User: How can an antibody cover exposed hydrophobic side chains while accommodating the charges beside them? That is the problem on this patch of strands and loops in bacterial translation initiation factor IF-2.

Target: MEIRLYSVIYKAIEEVRDAMEGMLSPEIKEEITGTAEVLQTYHISKVGTIAGCMVREGRIKRGSKVRLIRDGIVVYTGDLASLKRFKDDVKDVVAGYECGLSIAGYNDVRVGDMVEGFEEVEVKKTLSAANTPS

Starting antibody Fv: VH: QVQLVQSGAEVKKPGASVKVSCKASGYTFTSDDTHWVRQAPGQGLEWMGYIIPRSGYIKYNEKFKGKATMTSDTSASTAYMELSSLRSDDTAVYYCARRDFMLSAMDYWGQGTTVTVSS VL: DIVMTQSPSTLSASVGDRVTITCKASQSISKALAWYQQKPGKAPKLLISDASDLQSGVPSRFSGSGSGTEFTLTISSLQPDDFATYFCQQYYVPPLTFGQGTKLEIK

Computed backbone of the complex, before any changes:
């Protein structure tokens, strides 16, 4: 088993984040909330795949959008279907904590994947000061 | 039936090593975590860490880093814990236990392995 | 590390008594608390998880309550089989930590 996995995953996440930010329109931007590493998968009849994760950075929020990253490549973008701390449904999980999560409509989650949570926010910017209502 | 069967008792001299095994049956070994907990004579329980066989992920209690080494053999459905540089205060019963990641606690335990370190 | 403190350390009671054991966490652990029973020479046995969820096969005379920093294990009508040492354990954040134990002695 090779420890270099963490360094590759970190670099892969950073590269994907940079690429996704470059694709956003100026009026709507993605704000990354956190990342979680998939450490285990559970295949549950009639429910689908639950990923057992460790949150590595920031926080993962229930109902957020997520990117699933495998070997440095975004393999799926979608919504979280569920977020749990053990048996309890939770609103968020911060770095250093374990959680269970599922991705709406996607069951091919694998050990070693990274789940990157994000929100779409309207950029008030540098929305020119001339547009500031008062 | 979920069952965890550990290797037999060991008597060791200071400075030696010991490797305790924990063979799982009645569940899919790679679907769950395996934890290690020790209990010194007449003392309480002390969590040592866990291994997730599917990913190879290991979380040690910092107190036991360098002392304990956890491994697993998925083809044998067996977890291992090796203790190095044994001292008399390593004398204890060592338990393995299963945690379903979706469950909150360690629901099935091995019978324990007594390791005695004496000169 | 989250320190778990149990009280009392030793409890003597008669068959039929209602017994309460308390467990205090040094910081909030929400409901991430388990109770184990251990008899001499045996592995611990899970009684309760998530502060109040009774493990399958555990008699209904056992119950747990609490959230945050204070938790209780209650045996509503003590039976001879309940002679044991009881441990609480938090699993909110590693390292997982146990209380020091409460030895329940039957008079």
């Amino acid at each position: 088993m090779e420890i270099r996995l963490y360094s590759v995953i970190y670099k892969a996440i950073e590269e994907v984040r940079d690429a996704m930010e470059g694709m956003l329109s100026p009026e709507i931007k993605e704000e990354i909330t956190g990342t979680a590493e998939v450490l285990q998968t559970y295949h549950i009849s009639k429910v689908g795949t639950i990923a057992g994760c460790m949150v590595r950075e920031g926080r993962i929020k229930r109902g957020s959008k997520v990117r699933l990253i495998r070997d440095g490549i975004v393999v799926y973008t979608g919504d979280l279907a569920s977020l749990k701390r053990f048996k309890d449904d939770v609103k968020d999980v911060v770095a250093g904590y374990e959680c269970g999560l599922s991705i709406a409509g996607y069951n091919d989650v694998r050990v070693g994947d990274m789940v990157e949570g994000f929100e779409e926010v309207e950029v008030k910017k540098t929305l020119s000061a001339a547009n500031t209502p008062s | 039936q979920v069952q965890l069967v550990q290797s037999g008792a060991e008597v060791k001299k200071p400075g030696a090593s010991v490797k305790v095994s924990c063979k799982a049956s009645g569940y899919t070994f790679t679907s769950d975590d395996t934890h290690w907990v020790r209990q010194a004579p007449g003392q309480g329980l002390e969590w040592m860490g866990y291994i997730i066989p599917r990913s190879g992920y290991i979380k040690y209690n910092e107190k036991f880093k360098g002392k304990a080494t956890m491994t697993s053999d998925t083809s044998a459905s067996t977890a291992y814990m090796e203790l190095s540089s044994l001292r008399s205060d390593d004398t204890a019963v060592y338990y393995c236990a299963r945690r379903d990641f979706m469950l909150s606690a360690m629901d099935y335990w091995g019978q324990g392995t007594t390791v005695t370190v004496s000169s | 590390d989250i320190v778990m403190t149990q009280s009392p350390s030793t409890l003597s009671a008669s068959v039929g008594d209602r017994v309460t054991i308390t467990c205090k966490a040094s910081q909030s652990i929400s409901k991430a608390l388990a109770w184990y029973q251990q008899k001499p020479g045996k592995a611990p046995k899970l009684l309760i998880s998530d502060a109040s969820d009774l493990q399958s096969g555990v008699p209904s005379r056992f119950s747990g309550s609490g959230s945050g920093t204070e938790f209780t294990l209650t045996i509503s009508s003590l039976q001879p089989d309940d002679f044991a040492t009881y441990f609480c354990q938090q699993y909110y954040v590693p390292p997982l930590t146990f209380g020091q134990g409460t030895k329940l002695e039957i008079k």

Model: It takes a match of both shape and polarity. All structures and outcomes here come from computed models of the complex, not from measurement. Binder residues are marked HC (heavy chain) or LC (light chain), and all others belong to the target. Numbering runs sequentially along each chain. Each step modifies the template, meaning the best design so far.

User: The first step puts tyrosine in place of HC Ile52, methionine in place of HC Tyr57 and histidine in place of LC Asp50. Both original HC residues touch target Leu39, the isoleucine also meets Gln40, and the aspartate lies near Asp88. What happens?

Model: The variant ranks far worse and cannot be placed reliably on the target. Crowding beside Leu39 may outweigh any relief of charge repulsion.

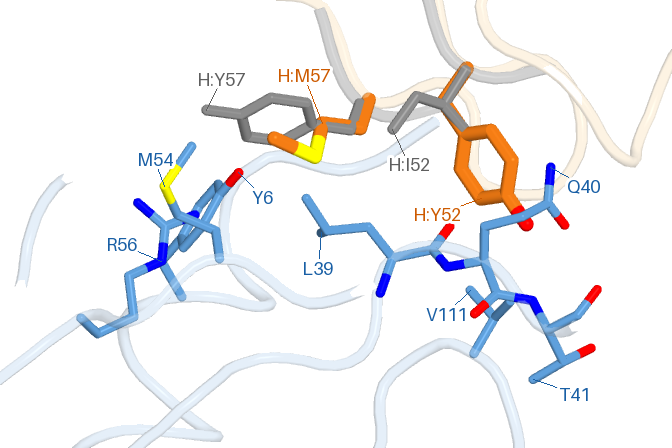
Tyrosine in place of HC Ile52 and methionine in place of HC Tyr57, overlaid on the template pose near Leu39 and Gln40, with old side chains gray, new ones orange and target residues blue. Only one of the repeated predictions is pictured each time, with dashes for its possible hydrogen bonds; some don't hold up in repeat predictions, and the text doesn't count them.

User: What about asparagine in place of HC Thr30, whose backbone hydrogen-bonds to Gln40, and glutamate in place of HC Ser104, which grazes Phe86?

Model: The pair is predicted to be harmful, and its contacts are uncertain. A carboxylate might be costly to bury beside the target's aromatic ring.

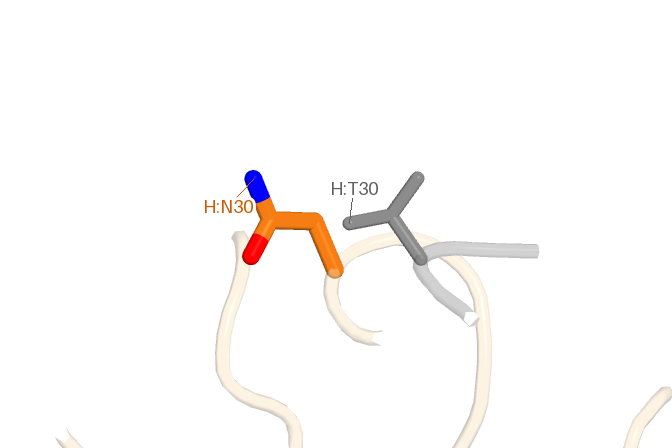
Asparagine in place of HC Thr30, with no target residue close enough to draw.

User: Next come threonine in place of HC Arg54 and valine in place of HC Phe101. The arginine lies against Gln40 and Val111 and hydrogen-bonds to Thr41, while the phenylalanine meets Tyr42.

Model: This is a poorer predicted binder, with no dependable pose. Both replacements are short and branched, so they may fail to reach those partners.

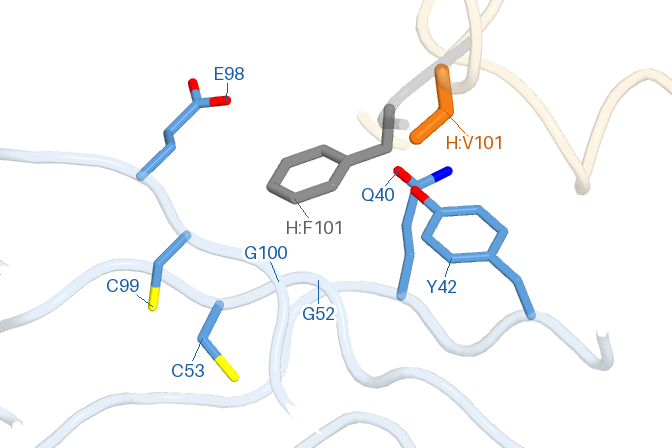
Valine in place of HC Phe101, near target Tyr42, Gly52 and Glu98.

User: And asparagine in place of HC Phe101, with phenylalanine in place of LC Tyr91? The old rings rest on Tyr42 and Phe86, respectively.

Model: The modelled interface deteriorates sharply, leaving the geometry unresolved. Exchanging a ring for a small polar amide plausibly costs hydrophobic contact, though the lost LC hydroxyl could also matter.

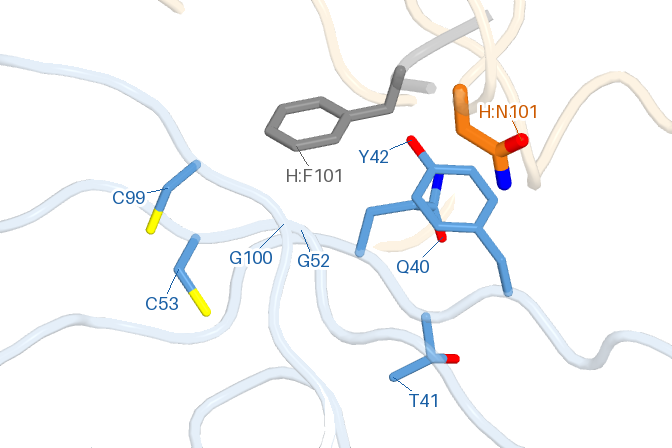
Asparagine in place of HC Phe101, overlaid on the template pose near target Tyr42 and Gly52.

User: HC Ser55 touches Leu39 and hydrogen-bonds to its backbone, and LC Asp53 forms a salt bridge with Lys87. What of aspartate in place of HC Ser55 and glycine in place of LC Asp53?

Model: Together they are predicted to be strongly deleterious. No clear arrangement emerges, but glycine cannot form a salt bridge and aspartate lacks serine's hydroxyl, so both polar links are probably at risk.

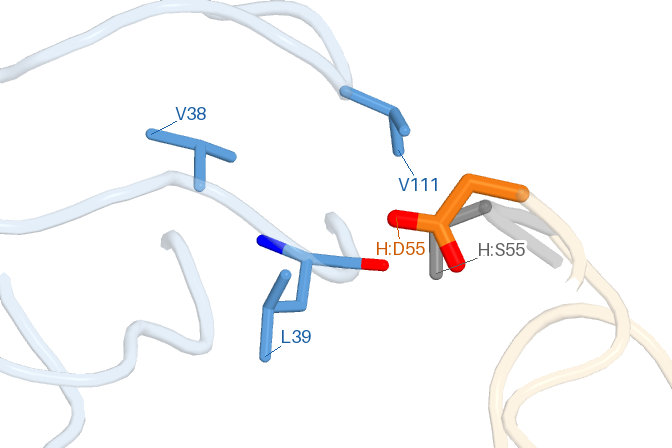
Aspartate in place of HC Ser55, superimposed on the template pose beside target Val38, Leu39 and Val111.

User: Suppose we have phenylalanine in place of HC Ser55, the partner of Leu39, and tyrosine in place of HC Phe101, the partner of Tyr42.

Model: That ranks far worse, without a trustworthy pose. A bulky ring may not fit where serine approaches the target backbone, although the tyrosine could share the blame.

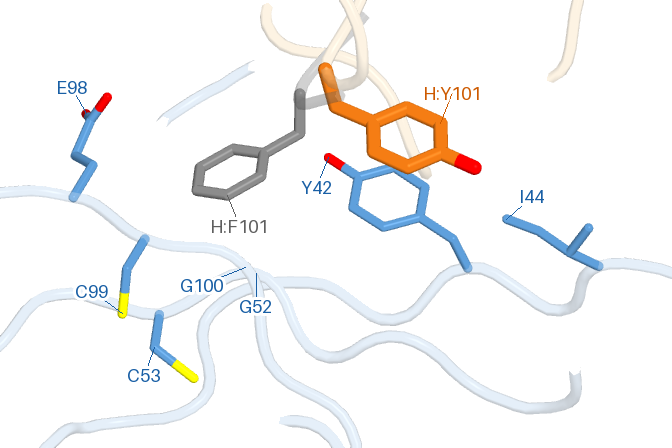
Tyrosine in place of HC Phe101, overlaid on the template pose near target Tyr42 and Cys53.

User: How about isoleucine in place of LC Asp50, and arginine in place of both LC Tyr91 and LC Tyr92? The aspartate neighbours Asp88, and LC Tyr91 touches Phe86. LC Tyr92 lies against Tyr97 and Arg85, hydrogen-bonding to the latter through its backbone.

Model: The result is a much poorer predicted binder whose contacts cannot be assigned. The arginines likely sacrifice aromatic packing while bringing positive charge toward the target's Arg85.

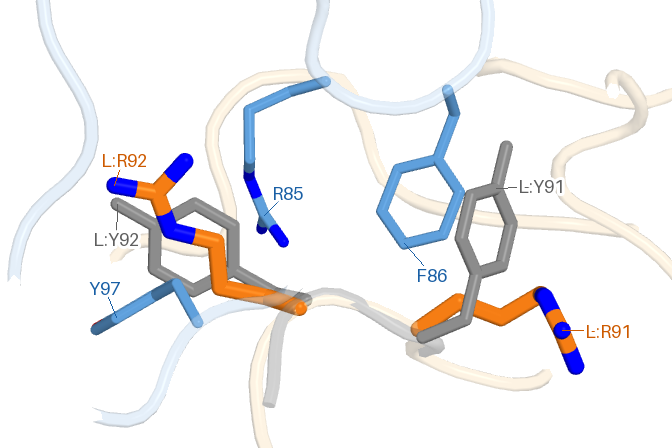
Arginine in place of LC Tyr91 and LC Tyr92, overlaid on the template pose near target Arg85, Phe86 and Tyr97.

User: What follows from leucine in place of HC Ile52, which touches Leu39 and Gln40, and isoleucine in place of HC Gly56, which has no lasting contact?

Model: The modelled interface deteriorates badly, and the antibody's placement is uncertain. The loop may need glycine's backbone freedom, the original isoleucine's shape, or both.

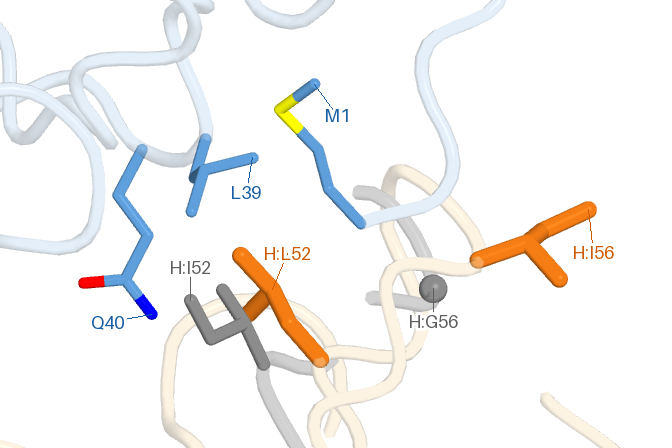
Leucine in place of HC Ile52 and isoleucine in place of HC Gly56, near target Leu39 and Gln40.

User: Another step has tyrosine in place of HC Ile52 and glutamine in place of HC Ser55. Both old residues contact Leu39.

Model: It is predicted to be very harmful, with no reliable contacts to inspect. Larger side chains may push this loop off the target strand. The starting design remains the template.

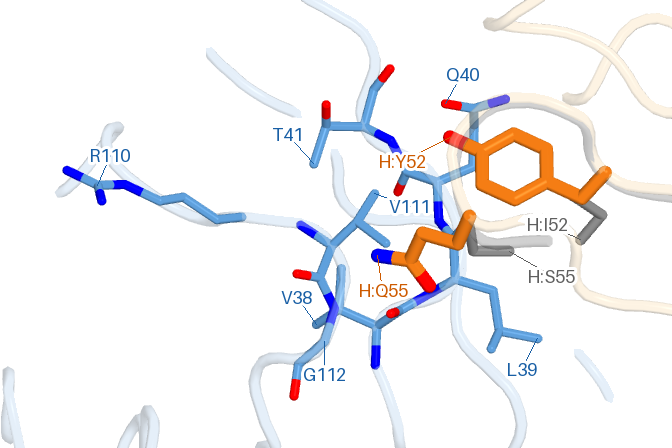
Tyrosine in place of HC Ile52 and glutamine in place of HC Ser55, superimposed on the template pose near target Leu39 and Gln40.

User: Now take aspartate in place of HC Ser31, whose backbone bonds to Gln40, and lysine in place of HC Arg54, which meets Gln40, Thr41 and Val111.

Model: This ranks better and becomes the template. The backbone of HC Asp31 hydrogen-bonds to Tyr42 instead, while HC Lys54 keeps the packing and the bond to Thr41. Lysine seems to preserve the needed reach and hydrogen-bond donor, but neither substitution can be credited alone.

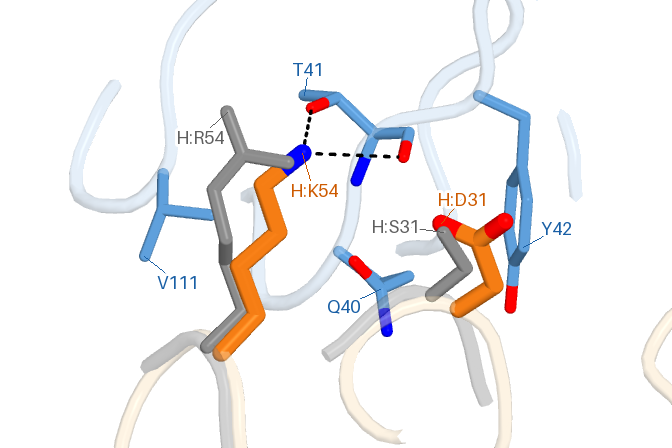
Lysine in place of HC Arg54 and aspartate in place of HC Ser31, near target Gln40, Thr41, Tyr42 and Val111.

User: What about threonine in place of HC Asp32, glutamine in place of HC Tyr57 and arginine in place of LC Ala32? The originals respectively graze Gln40, touch Leu39 and touch Phe86.

Model: The combination is predicted to be deleterious. Those contacts persist, HC Gln57 adds a hydrogen bond to Arg56, and LC Arg32 forms a salt bridge with Asp88. However, Phe86 loses LC Tyr91 and meets LC Asp50 instead. The new polar links may not repay the lost aromatic packing.

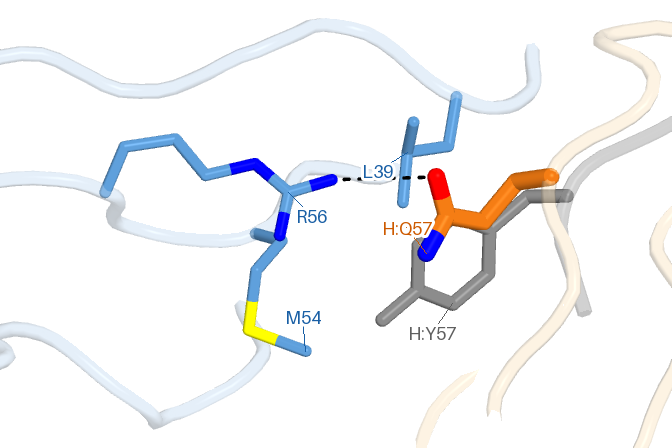
Glutamine in place of HC Tyr57, beside target Leu39, Met54 and Arg56.

User: And serine in place of HC Lys54, with valine in place of HC Ser55? The old side chains hydrogen-bond to Thr41 and the Leu39 backbone.

Model: That gives a far poorer predicted binder with no settled pose. Serine is probably too short to stand in for lysine, and valine's side chain cannot hydrogen-bond.

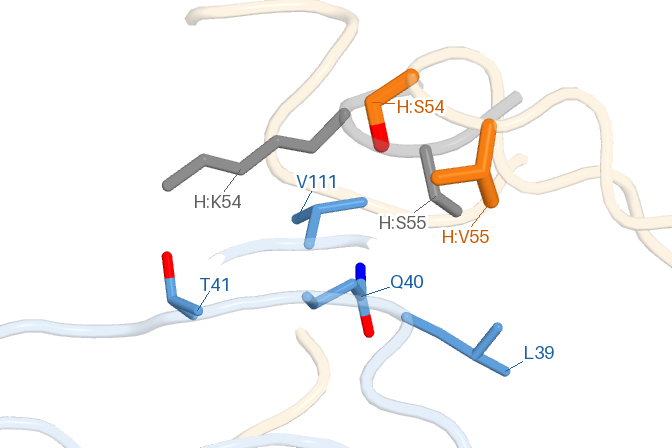
Serine in place of HC Lys54 and valine in place of HC Ser55, near target Leu39, Thr41 and Val111.

User: Consider arginine in place of HC Phe101, which rests on Tyr42, and methionine in place of LC Tyr92, which contacts Arg85 and Tyr97.

Model: The variant ranks far worse, and its orientation is unclear. Removing a contacting ring from each chain may leave too little flat surface against the target.

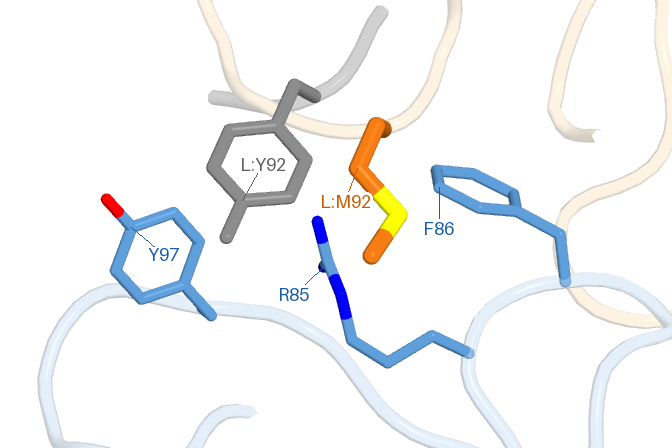
Methionine in place of LC Tyr92, near target Arg85, Phe86 and Tyr97.

User: Next are arginine in place of HC Lys54, phenylalanine in place of HC Tyr57 and glycine in place of HC Ala105. The lysine meets Gln40, Thr41 and Val111, the tyrosine touches Leu39, and the alanine has no consistent partner.

Model: The modelled interface deteriorates, and the pose shifts. HC Arg54 hydrogen-bonds to Gln40 rather than Thr41, and HC Phe57 adds Met54 and Arg56. HC Phe101 moves from Tyr42 to Glu98, LC Pro94 takes over Tyr97 from LC Tyr92, and LC Ala32 leaves Phe86. HC Gly105 stays out of contact but might loosen its loop, encouraging this rearrangement.

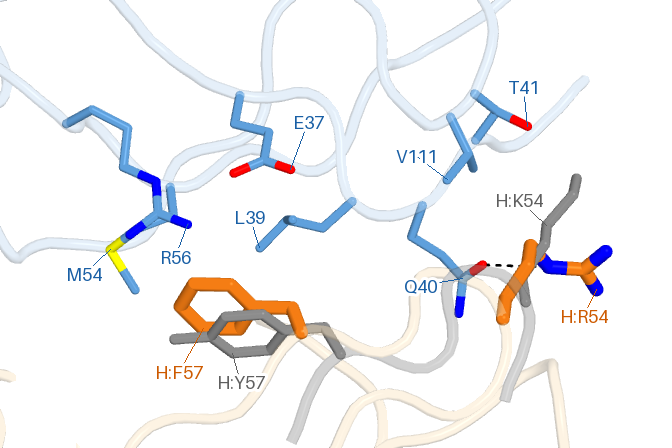
Arginine in place of HC Lys54 and phenylalanine in place of HC Tyr57, near target Leu39, Gln40 and Met54.

User: What if phenylalanine in place of HC Tyr57 comes with glycine in place of HC Ser104? In the template, these positions lie against Leu39 and Phe86.

Model: This pair is predicted to be beneficial and is carried forward. HC Phe57 covers Met54 as well as Leu39, while HC Gly104 only brushes Phe86. HC Phe101 gains Glu98 and HC Met102 gains Tyr42, although HC Asp33 nears the like-charged Glu98, LC Ala32 leaves Phe86, and LC Tyr92 stops packing against Arg85. Glycine may let its loop settle differently. The phenylalanine's share is unclear, since it also appears in the previous, poorer variant.

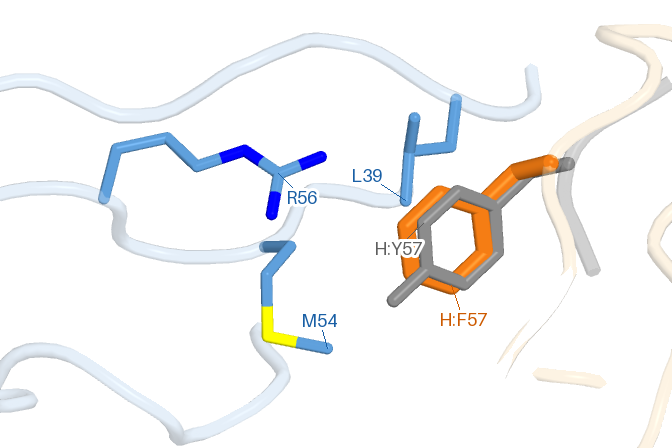
Phenylalanine in place of HC Tyr57, beside target Leu39, Met54 and Arg56.

User: Then come tyrosine in place of HC Asp32, tyrosine in place of HC Phe57 and phenylalanine in place of LC Leu96. The aspartate grazes Gln40, HC Phe57 covers Leu39 and Met54, and the leucine has no stable contact.

Model: The modelled interface improves, making this the template. HC Tyr32 and LC Phe96 only skim Gln40 and Glu98, respectively, and HC Tyr57 keeps just Leu39. LC Ala32 and LC Tyr92 recover their lost packing, and HC Asp33 no longer crowds Glu98, though HC Phe101 leaves Tyr42. The new rings' own contacts do not explain the gain, so they may act by supporting nearby loops.

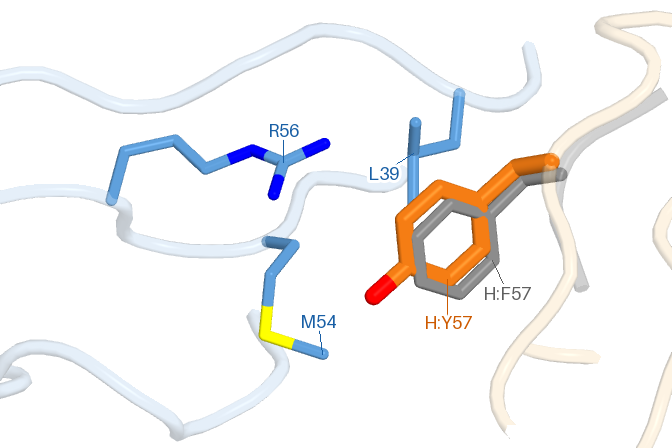
Tyrosine in place of HC Phe57, beside target Leu39, Met54 and Arg56.

User: How about histidine in place of HC Thr30, whose backbone bonds to Gln40, and tyrosine in place of HC Phe101, which now sits against Gly52, Cys53 and Glu98?

Model: That ranks worse. HC His30 keeps the backbone bond. HC Tyr101 lies against Tyr42, Gly52 and Glu98, and hydrogen-bonds to the Cys53 backbone and, through its own backbone, to Tyr42. These contacts do not account for the decline, though stripping water from the hydroxyl may cost more than the bonds return.

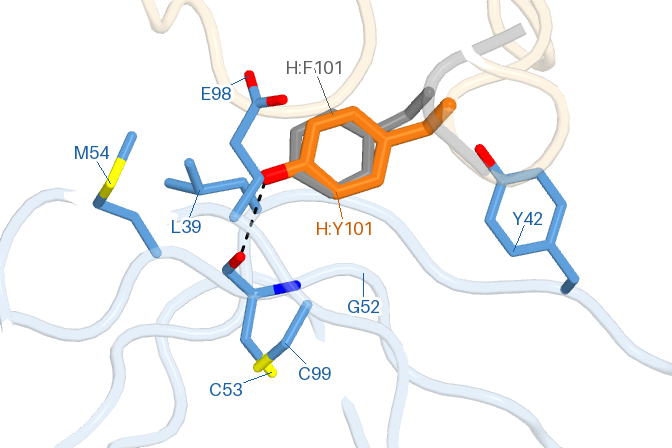
Tyrosine in place of HC Phe101, near target Tyr42, Gly52, Cys53 and Glu98.

User: Which design ranks best overall?

Model: The current template, a far better predicted binder than the start. It carries HC Asp31, HC Tyr32, HC Lys54, HC Gly104 and LC Phe96.

Its sequence: VH: QVQLVQSGAEVKKPGASVKVSCKASGYTFTDYDTHWVRQAPGQGLEWMGYIIPKSGYIKYNEKFKGKATMTSDTSASTAYMELSSLRSDDTAVYYCARRDFMLGAMDYWGQGTTVTVSS VL: DIVMTQSPSTLSASVGDRVTITCKASQSISKALAWYQQKPGKAPKLLISDASDLQSGVPSRFSGSGSGTEFTLTISSLQPDDFATYFCQQYYVPPFTFGQGTKLEIK

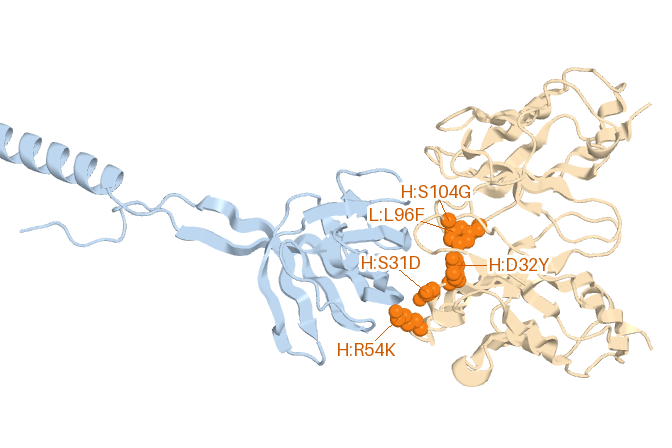
The final complex, with the target pale blue, the binder pale orange and side chains that differ from the start as orange spheres.

User: What does this target want from a binder?

Model: Along the target strand from Leu39 to Thr41, the predictions favor a branched hydrophobe at HC Ile52, a long hydrogen-bond donor at HC Lys54, a small hydroxyl at HC Ser55 and a ring at HC Tyr57. Around Tyr42 and Gly52, they favor the nonpolar HC Phe101 and HC Met102, with little bulk at HC Gly104. The aromatic LC Tyr91 and LC Tyr92 cover Phe86, Arg85 and Tyr97, while HC Arg99 pairs with Glu98 and LC Asp53 with Lys87.

The predictions argue against enlarging HC Ser55, replacing HC Ile52 or HC Phe101, and trading aromatic packing for extra polar contacts. Because every step combines substitutions, each of these preferences remains an inference.